The target is an alpha-L-arabinofuranosidase B arabinose-binding domain-containing protein from Actinomycetes.

Target sequence: MTRRPADGTPNFGIPVADGVTPYRLRSHNVADRYIRHWEFRGRIDANVTAPADSQFRIVTGLAGTGTVSLESTSNPGYYLRHKNYEIWVERNDGSTLYRNDASFFRPAGLADSTGVSFESFNFAGRYLRHDEQLLYVQVPSTATDRADATFHLE

Starting nanobody, numbered sequentially along the chain: DVQLVESGGGLVHPGGSLRLSCAASGRTSSIYRMGWFRQAPGKDREFVAAIGLVLGITYYADSVQGRFTISRDNDKNSVYLQMNSLKPEDTAVYYCAARDAGRYGNGPESYDYWGRGTQVTVSS

Computed backbone of the complex, before any changes:
Amino acid sequence: MTRRPADGTPNFGIPVADGVTPYRLRSHNVADRYIRHWEFRGRIDANVTAPADSQFRIVTGLAGTGTVSLESTSNPGYYLRHKNYEIWVERNDGSTLYRNDASFFRPAGLADSTGVSFESFNFAGRYLRHDEQLLYVQVPSTATDRADATFHLE
Amino acid sequence: DVQLVESGGGLVHPGGSLRLSCAASGRTSSIYRMGWFRQAPGKDREFVAAIGLVLGITYYADSVQGRFTISRDNDKNSVYLQMNSLKPEDTAVYYCAARDAGRYGNGPESYDYWGRGTQVTVSS
Repeated sequence: MTRRPADGTPNFGIPVADGVTPYRLRSHNVADRYIRHWEFRGRIDANVTAPADSQFRIVTGLAGTGTVSLESTSNPGYYLRHKNYEIWVERNDGSTLYRNDASFFRPAGLADSTGVSFESFNFAGRYLRHDEQLLYVQVPSTATDRADATFHLE
Repeated sequence: DVQLVESGGGLVHPGGSLRLSCAASGRTSSIYRMGWFRQAPGKDREFVAAIGLVLGITYYADSVQGRFTISRDNDKNSVYLQMNSLKPEDTAVYYCAARDAGRYGNGPESYDYWGRGTQVTVSS
């Protein structure tokens, strides 16, 4: 049993995973866009007119210690999860598969150590990233891929 | 189906420049990213550059970063590769490639549609 790792520690400017404070996740390389959901699809968009759609609570990962999960503020009980390599906001169904799909390690940002990246708990080496405006989990291979996978908590 | 037609290849001295063009036609509405690969004799086809067709985000292989620039003209369904400071190791057949949404990766297996290629030769 591991305690929550540095993903919640204040020493690196990374916000504590307190399950209460809503955060926006700004794209590193498309700086006017934030992670949000639209019709339950994860994406990055500018000018999100319903602010709660771009706000997520960072909670202890559903798969256990050492990970985080990202709960939609506008849909309590719904989390960012990968499904067929795409990122969706879906209701927690209590299954082990869902809990694993919705859990991420939160290392320093792959393109900028002041940001964060999210590595899939169950698809090792795959990171939450945007490809144009849509979100996926994928293996980064270029500098731009690492930037696509880097976000800043606000 | 999608057809891709390359142009702009040729012979150039080291340090020179070339501009490759690729025009897409057919059922182009599903294309999400276009790019360039190259293949030298006896080598595997390798990624060179790509550009997304929605936000215009660009990707480059390390070997061409800073020397090559990919751009697009969505009205003409076309992408361009401006190749500057060319070196003998850039000699290859250059292939235009395109892929649909939901495919990911920079390798050739991630691309759905391919042109026939255009030869680029950098030689004294």

All structures and effects on binding described here come from computational prediction, and none was measured.

## Design 1: G52S/Y104F

Together, G52S and Y104F were predicted to destabilize the complex relative to the starting nanobody. Locally, both looked useful. In CDR2, Ser52 hydrogen-bonded to target Glu132, which glycine had only grazed, and in CDR3, Phe104 packed against target Tyr85 and Gln138, where tyrosine had merely brushed Gln138. However, binder Tyr32 lost its hold on target Asp131, and binder Leu55 came away from target Arg33. Those losses may have outweighed the gains, and neither change was kept.

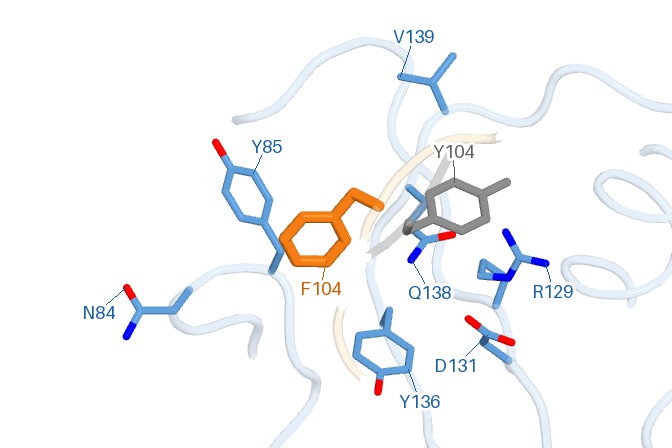
Y104F near target Tyr85 and Gln138, with the old side chain in gray, the new one in orange and target residues in blue. The close-ups each come from a single predicted structure, whose polar contacts are dashed; the description keeps to bonds found in a majority of the models.

## Design 2: R99Q

R99Q was predicted to destabilize the complex severely. Arg99 in CDR3 had formed a salt bridge with Asp131, on a strand of the target, and with glutamine there the nanobody could not be placed reliably. Glutamine is polar but shorter and uncharged, so the loss of the ion pair is the likely cause. Arg99 stayed.

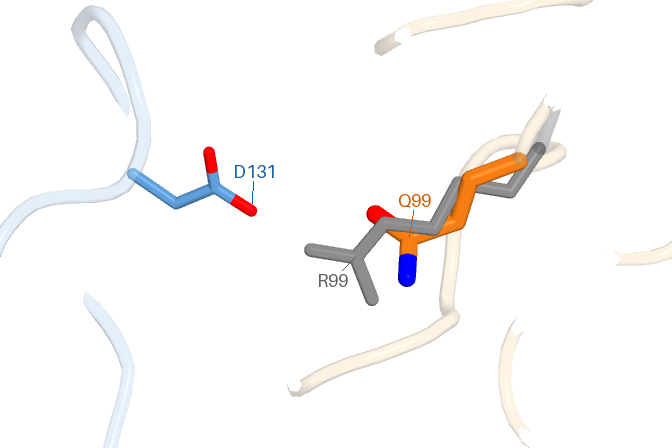
R99Q beside target Asp131, with the variant laid onto the earlier design's pose.

## Design 3: Y104I

With Y104I, the prediction was a more stable complex. Whereas the tyrosine had hardly reached target Gln138, isoleucine packed against Tyr85, Tyr136 and Gln138, and binder Ile57 also settled against target Glu132. A branched hydrocarbon side chain can lie well against aromatic rings, which probably explains the gain. This became the best design so far.

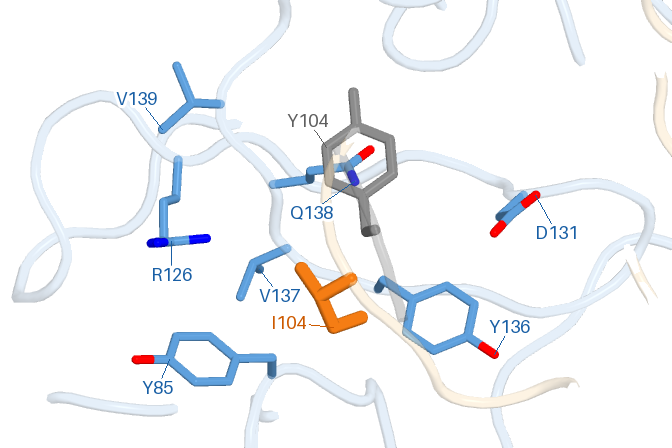
Y104I among target Tyr85, Tyr136 and Gln138.

## Design 4: Y59N

A large predicted destabilization followed from Y59N. Tyr59 in CDR2 had lain against a target helix, packing on Thr144 and Asp148 and hydrogen-bonding to the latter. The asparagine variant had no dependable binding geometry. An amide can form hydrogen bonds, but it presumably lacked the reach and broad surface of the phenol ring. The change was discarded.

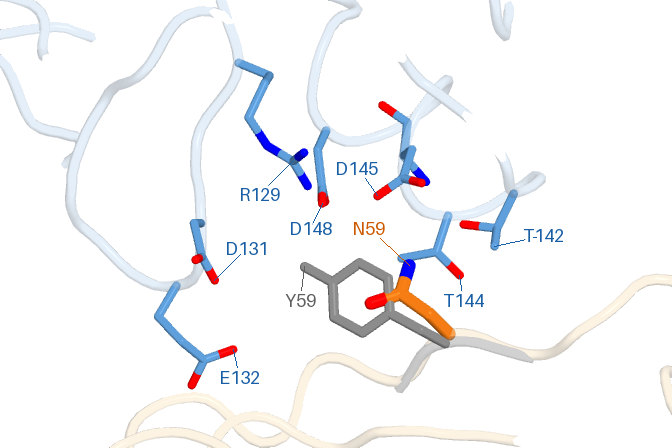
Y59N near target Thr144 and Asp148, with the variant superimposed on the earlier design's pose.

## Design 5: L55K/T58L

The CDR2 pair L55K/T58L was predicted to be strongly destabilizing. Leu55 had packed against target Arg33, Glu132 and Gln133, with its backbone bonded to Glu132, while the backbone of Thr58 had bonded to target Thr144. No convincing arrangement emerged for the variant. Lysine might seem a good partner for Glu132, but it would also bring positive charge near the target's Arg33. Either change could have been responsible, and both were dropped.

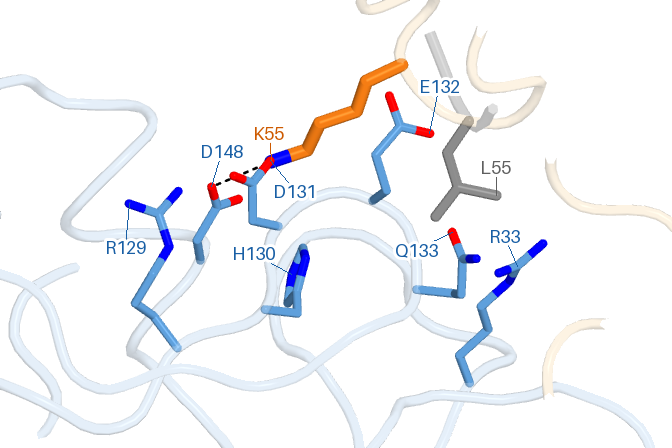
L55K near target Arg33, Glu132 and Gln133.

## Design 6: V54S/I57L

V54S/I57L, also in CDR2, was predicted to stabilize the complex. Valine had packed against target Glu132 and Gln133. Ser54 kept the backbone bond to Glu132 and added a hydrogen bond to Gln133, as suits a small hydroxyl group beside a polar loop. Leu57 gave up isoleucine's packing and backbone bond with Glu132 and lay loosely near target Asn29, Val30 and the helix.

The neighbors adjusted too. A backbone bond to Glu132 appeared at binder Leu53 and disappeared at Gly56, while binder Tyr32 lost its bond to Gln133. The gain cannot be assigned to either change alone, and both joined Ile104 in the best design so far.

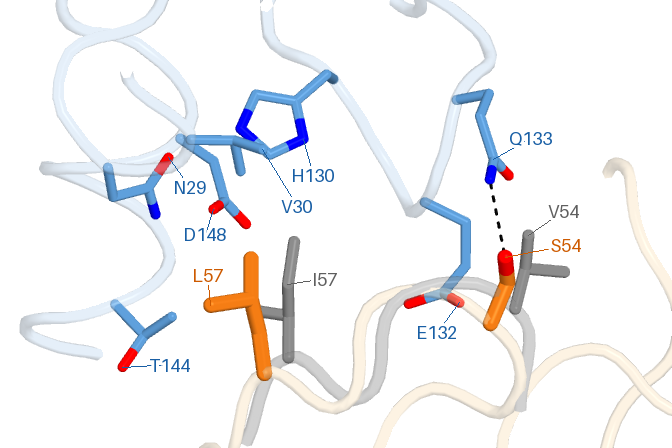
V54S and I57L with target Asn29, Val30, Glu132 and Gln133.

## Design 7: Y32S/I104Y

Combining Y32S with I104Y, a return to the starting residue, was predicted to make the complex more stable. In CDR1, Tyr32 had packed on target Asp131 and Glu132 and bonded to the Asp131 backbone, whereas serine barely reached Glu132. Tyr104 kept isoleucine's packing on target Tyr85 and Gln138 and extended it to Asp131 and Tyr136. Binder Gly105 gained a backbone bond to Asp131, although those from Leu53 to Glu132 and from Gly102 to Tyr136 were lost.

Tyr104 was now far more engaged than at the start, perhaps because removing the CDR1 ring let CDR3 close in on Asp131. This became the best design so far, with Ser54 and Leu57 retained.

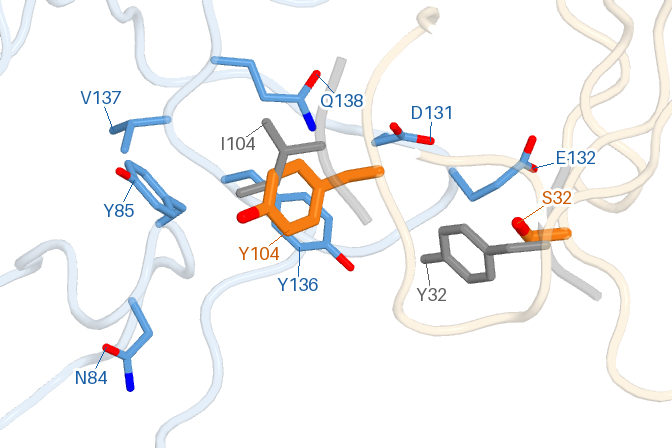
Y32S and I104Y with target Tyr85, Asp131, Glu132, Tyr136 and Gln138.

## Design 8: Y59L

Y59L was predicted to destabilize the complex greatly. Tyrosine's packing on target Thr144 and Asp148 and its hydrogen bond to Asp148 gave way to an uncertain placement of the whole nanobody. Leucine offers hydrophobic bulk but nothing to donate to a carboxylate. Taken with the asparagine result, this suggested that the site needs both the ring and its polar tip, and Tyr59 was retained.

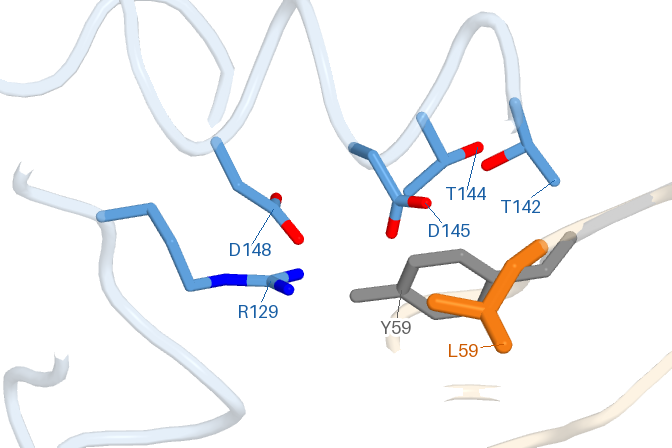
Y59L beside target Thr144, Asp145 and Asp148.

## Design 9: R99N/G102L

For R99N/G102L in CDR3, the predicted loss of stability was again large, and no trustworthy pose was found. Asparagine could not reproduce the salt bridge from Arg99 to target Asp131, which, given R99Q, may be explanation enough. Gly102 had only skimmed target Tyr136, and the separate effect of leucine there is unknown. Neither change was carried forward.

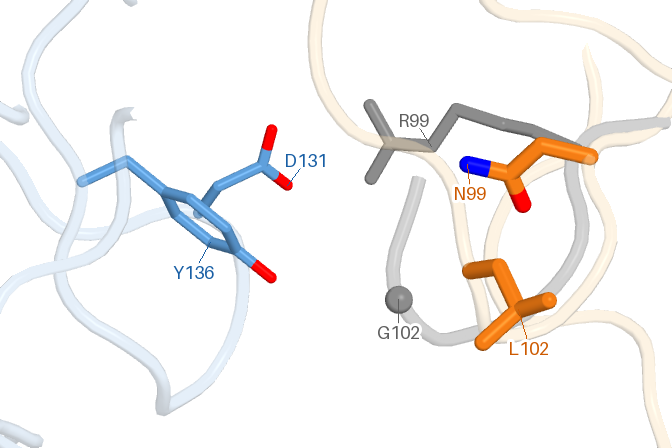
R99N and G102L near target Asp131 and Tyr136, with the variant laid onto the earlier design's pose.

## Design 10: Y59S/G102V

The complex was predicted to be much less stable with Y59S/G102V. Ser59 still touched target Thr144 but no longer reached Asp148, and Val102 made no lasting contact where glycine had brushed target Tyr136. Binder Asn106 also lost its hydrogen bond to target Ser141, and new packing of Leu57 on target Val30 evidently did not compensate. A hydroxyl on so short a side chain seems a poor substitute for tyrosine, though valine may share the blame. The pair was set aside.

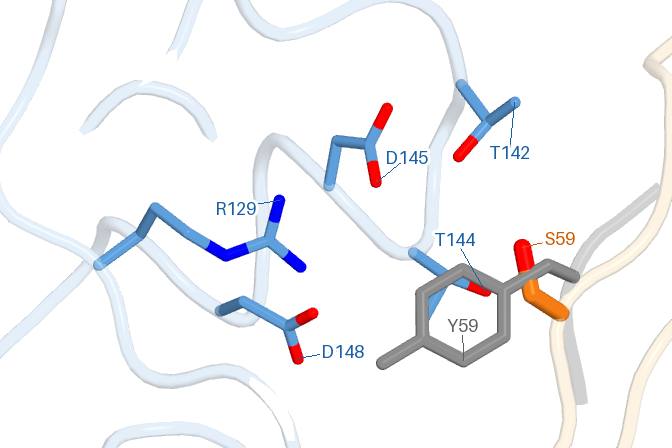
Y59S near target Thr144 and Asp148.

## Design 11: S32Y/L57I

Restoring two starting residues with S32Y/L57I was predicted to destabilize the complex sharply. Tyr32 recovered its packing on target Asp131 and Glu132 and its bond to the Asp131 backbone. Ile57 exchanged leucine's packing on target Asn29 for a backbone bond to Glu132, and binder Gly56 regained one too.

The bond from binder Gly105 to Asp131 vanished, consistent with Tyr32 and CDR3 competing for that residue, but the contacts do not readily explain so large a drop. Ser32 and Leu57 were kept.

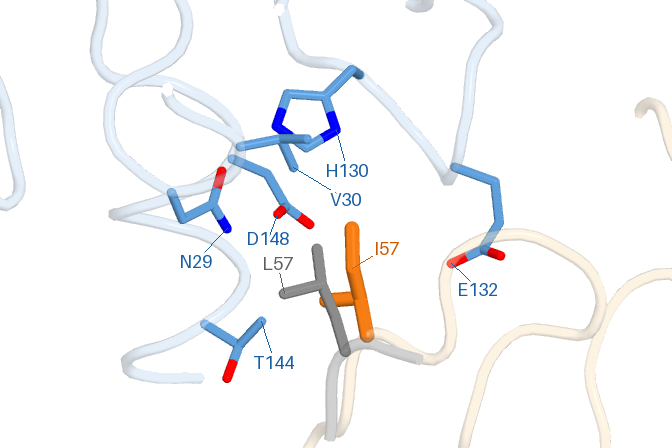
L57I near target Asn29, Val30 and Glu132.

## Design 12: Y59H/G105T

Y59H/G105T gave a far less stable complex in the prediction. His59 packed on target Thr142 and Thr144 and hydrogen-bonded to Thr142 and Asp145, but abandoned tyrosine's partner Asp148. Thr105 lost glycine's backbone bond to target Asp131 and made no steady contact, while neighboring Tyr104 came off target Tyr136 and Gln138. A branched residue may have disturbed this stretch of CDR3. With both sites altered, the cost could not be divided between them, and neither change was adopted.

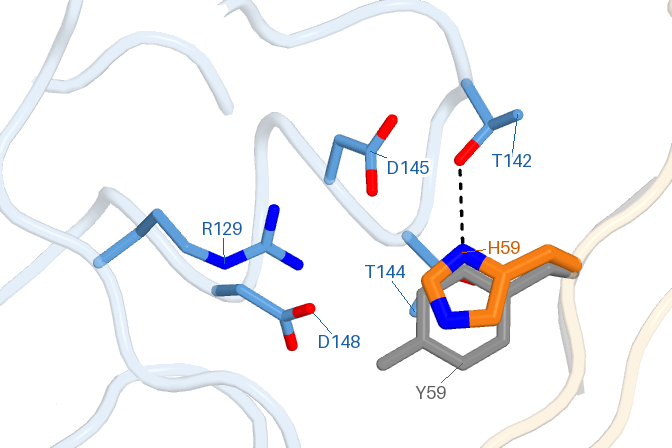
Y59H among target Thr142, Thr144, Asp145 and Asp148.

## Design 13: T58N/Y59L

T58N/Y59L was predicted to be heavily destabilizing. Thr58, through its backbone bond to target Thr144, and Tyr59, through Thr144 and Asp148, had held CDR2 against the helix, and the variant's position on the target was left unresolved. Since Y59L had a similar effect alone, this says little about Asn58. Both changes were rejected.

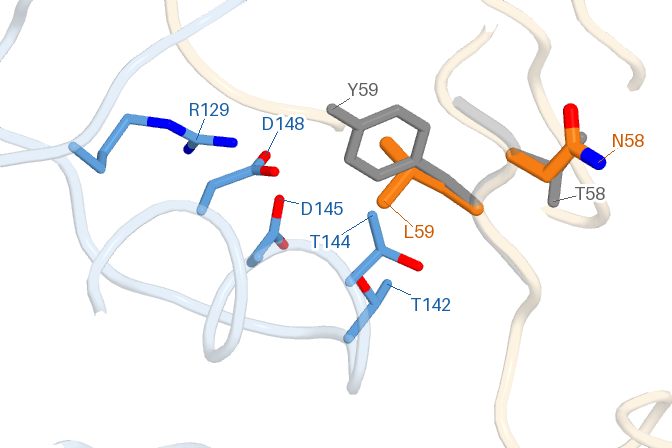
T58N and Y59L near target Thr144 and Asp148, with the variant overlaid on the earlier design's pose.

## Design 14: S54N

S54N left the predicted stability essentially unchanged. Like serine, asparagine bonded to target Glu132 through its backbone and hydrogen-bonded to Gln133, and it added some packing on Gln133. Either small polar residue appears adequate here, and Ser54 stayed.

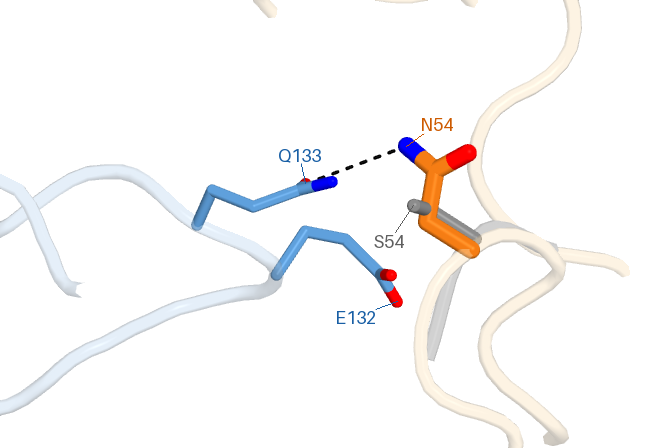
S54N beside target Glu132 and Gln133.

## Design 15: Y104M/G105A

The CDR3 changes Y104M/G105A were predicted to destabilize the complex. Methionine retained only target Tyr85 from tyrosine's contacts with Tyr85, Asp131, Tyr136 and Gln138, and alanine lost the backbone bond from Gly105 to Asp131. Binder Gly102 and Arg103 formed backbone bonds to Tyr136 and Gln138, respectively, suggesting that the loop had shifted without making up the loss. The pair was not kept.

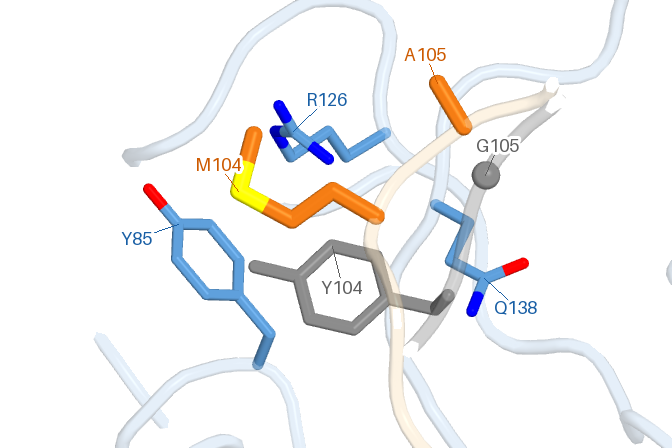
Y104M and G105A near target Tyr85 and Gln138, with the old binder laid onto the new pose.

## What the target wants from a binder

Design 7 was the best overall. It differed from the start by Y32S/V54S/I57L and was predicted to form a far more stable complex, with a confidently modelled interface.

Final sequence: DVQLVESGGGLVHPGGSLRLSCAASGRTSSISRMGWFRQAPGKDREFVAAIGLSLGLTYYADSVQGRFTISRDNDKNSVYLQMNSLKPEDTAVYYCAARDAGRYGNGPESYDYWGRGTQVTVSS

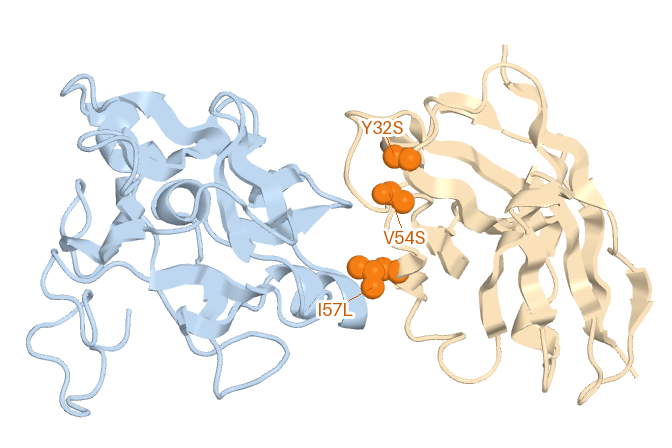
The whole final complex, with the target in pale blue, the binder in pale orange and side chains that differ from the start as orange spheres.

The predictions favor two anchors on this acidic surface. One is binder Arg99, paired with target Asp131, which the binder's own Arg33 also engages. The other is Tyr59, whose ring and hydroxyl suit the helix at target Thr144 and Asp148. Every design that replaced either anchor was predicted to be far less stable.

In CDR2, the predictions favor a small polar residue at 54 facing target Gln133, Leu55 against the Glu132 loop, Leu57 by Asn29 and Thr58 by Thr144. In CDR3, they favor a side chain at 104 that covers target Tyr85, Tyr136 and Gln138, which tyrosine did once Ser32 and the CDR2 changes were present. Gly105 then bonds to Asp131, while the never-varied Asn106 holds Ser141 and Asp145. Most of these supporting preferences rest on paired changes and are less certain.

The predictions argue against neutralizing Arg99, substituting Tyr59, or restoring Tyr32 and Ile57 together, and more tentatively against lysine at 55 or side chains at 102 and 105. Extra contacts were not enough in themselves, since several designs gained hydrogen bonds and still lost predicted stability.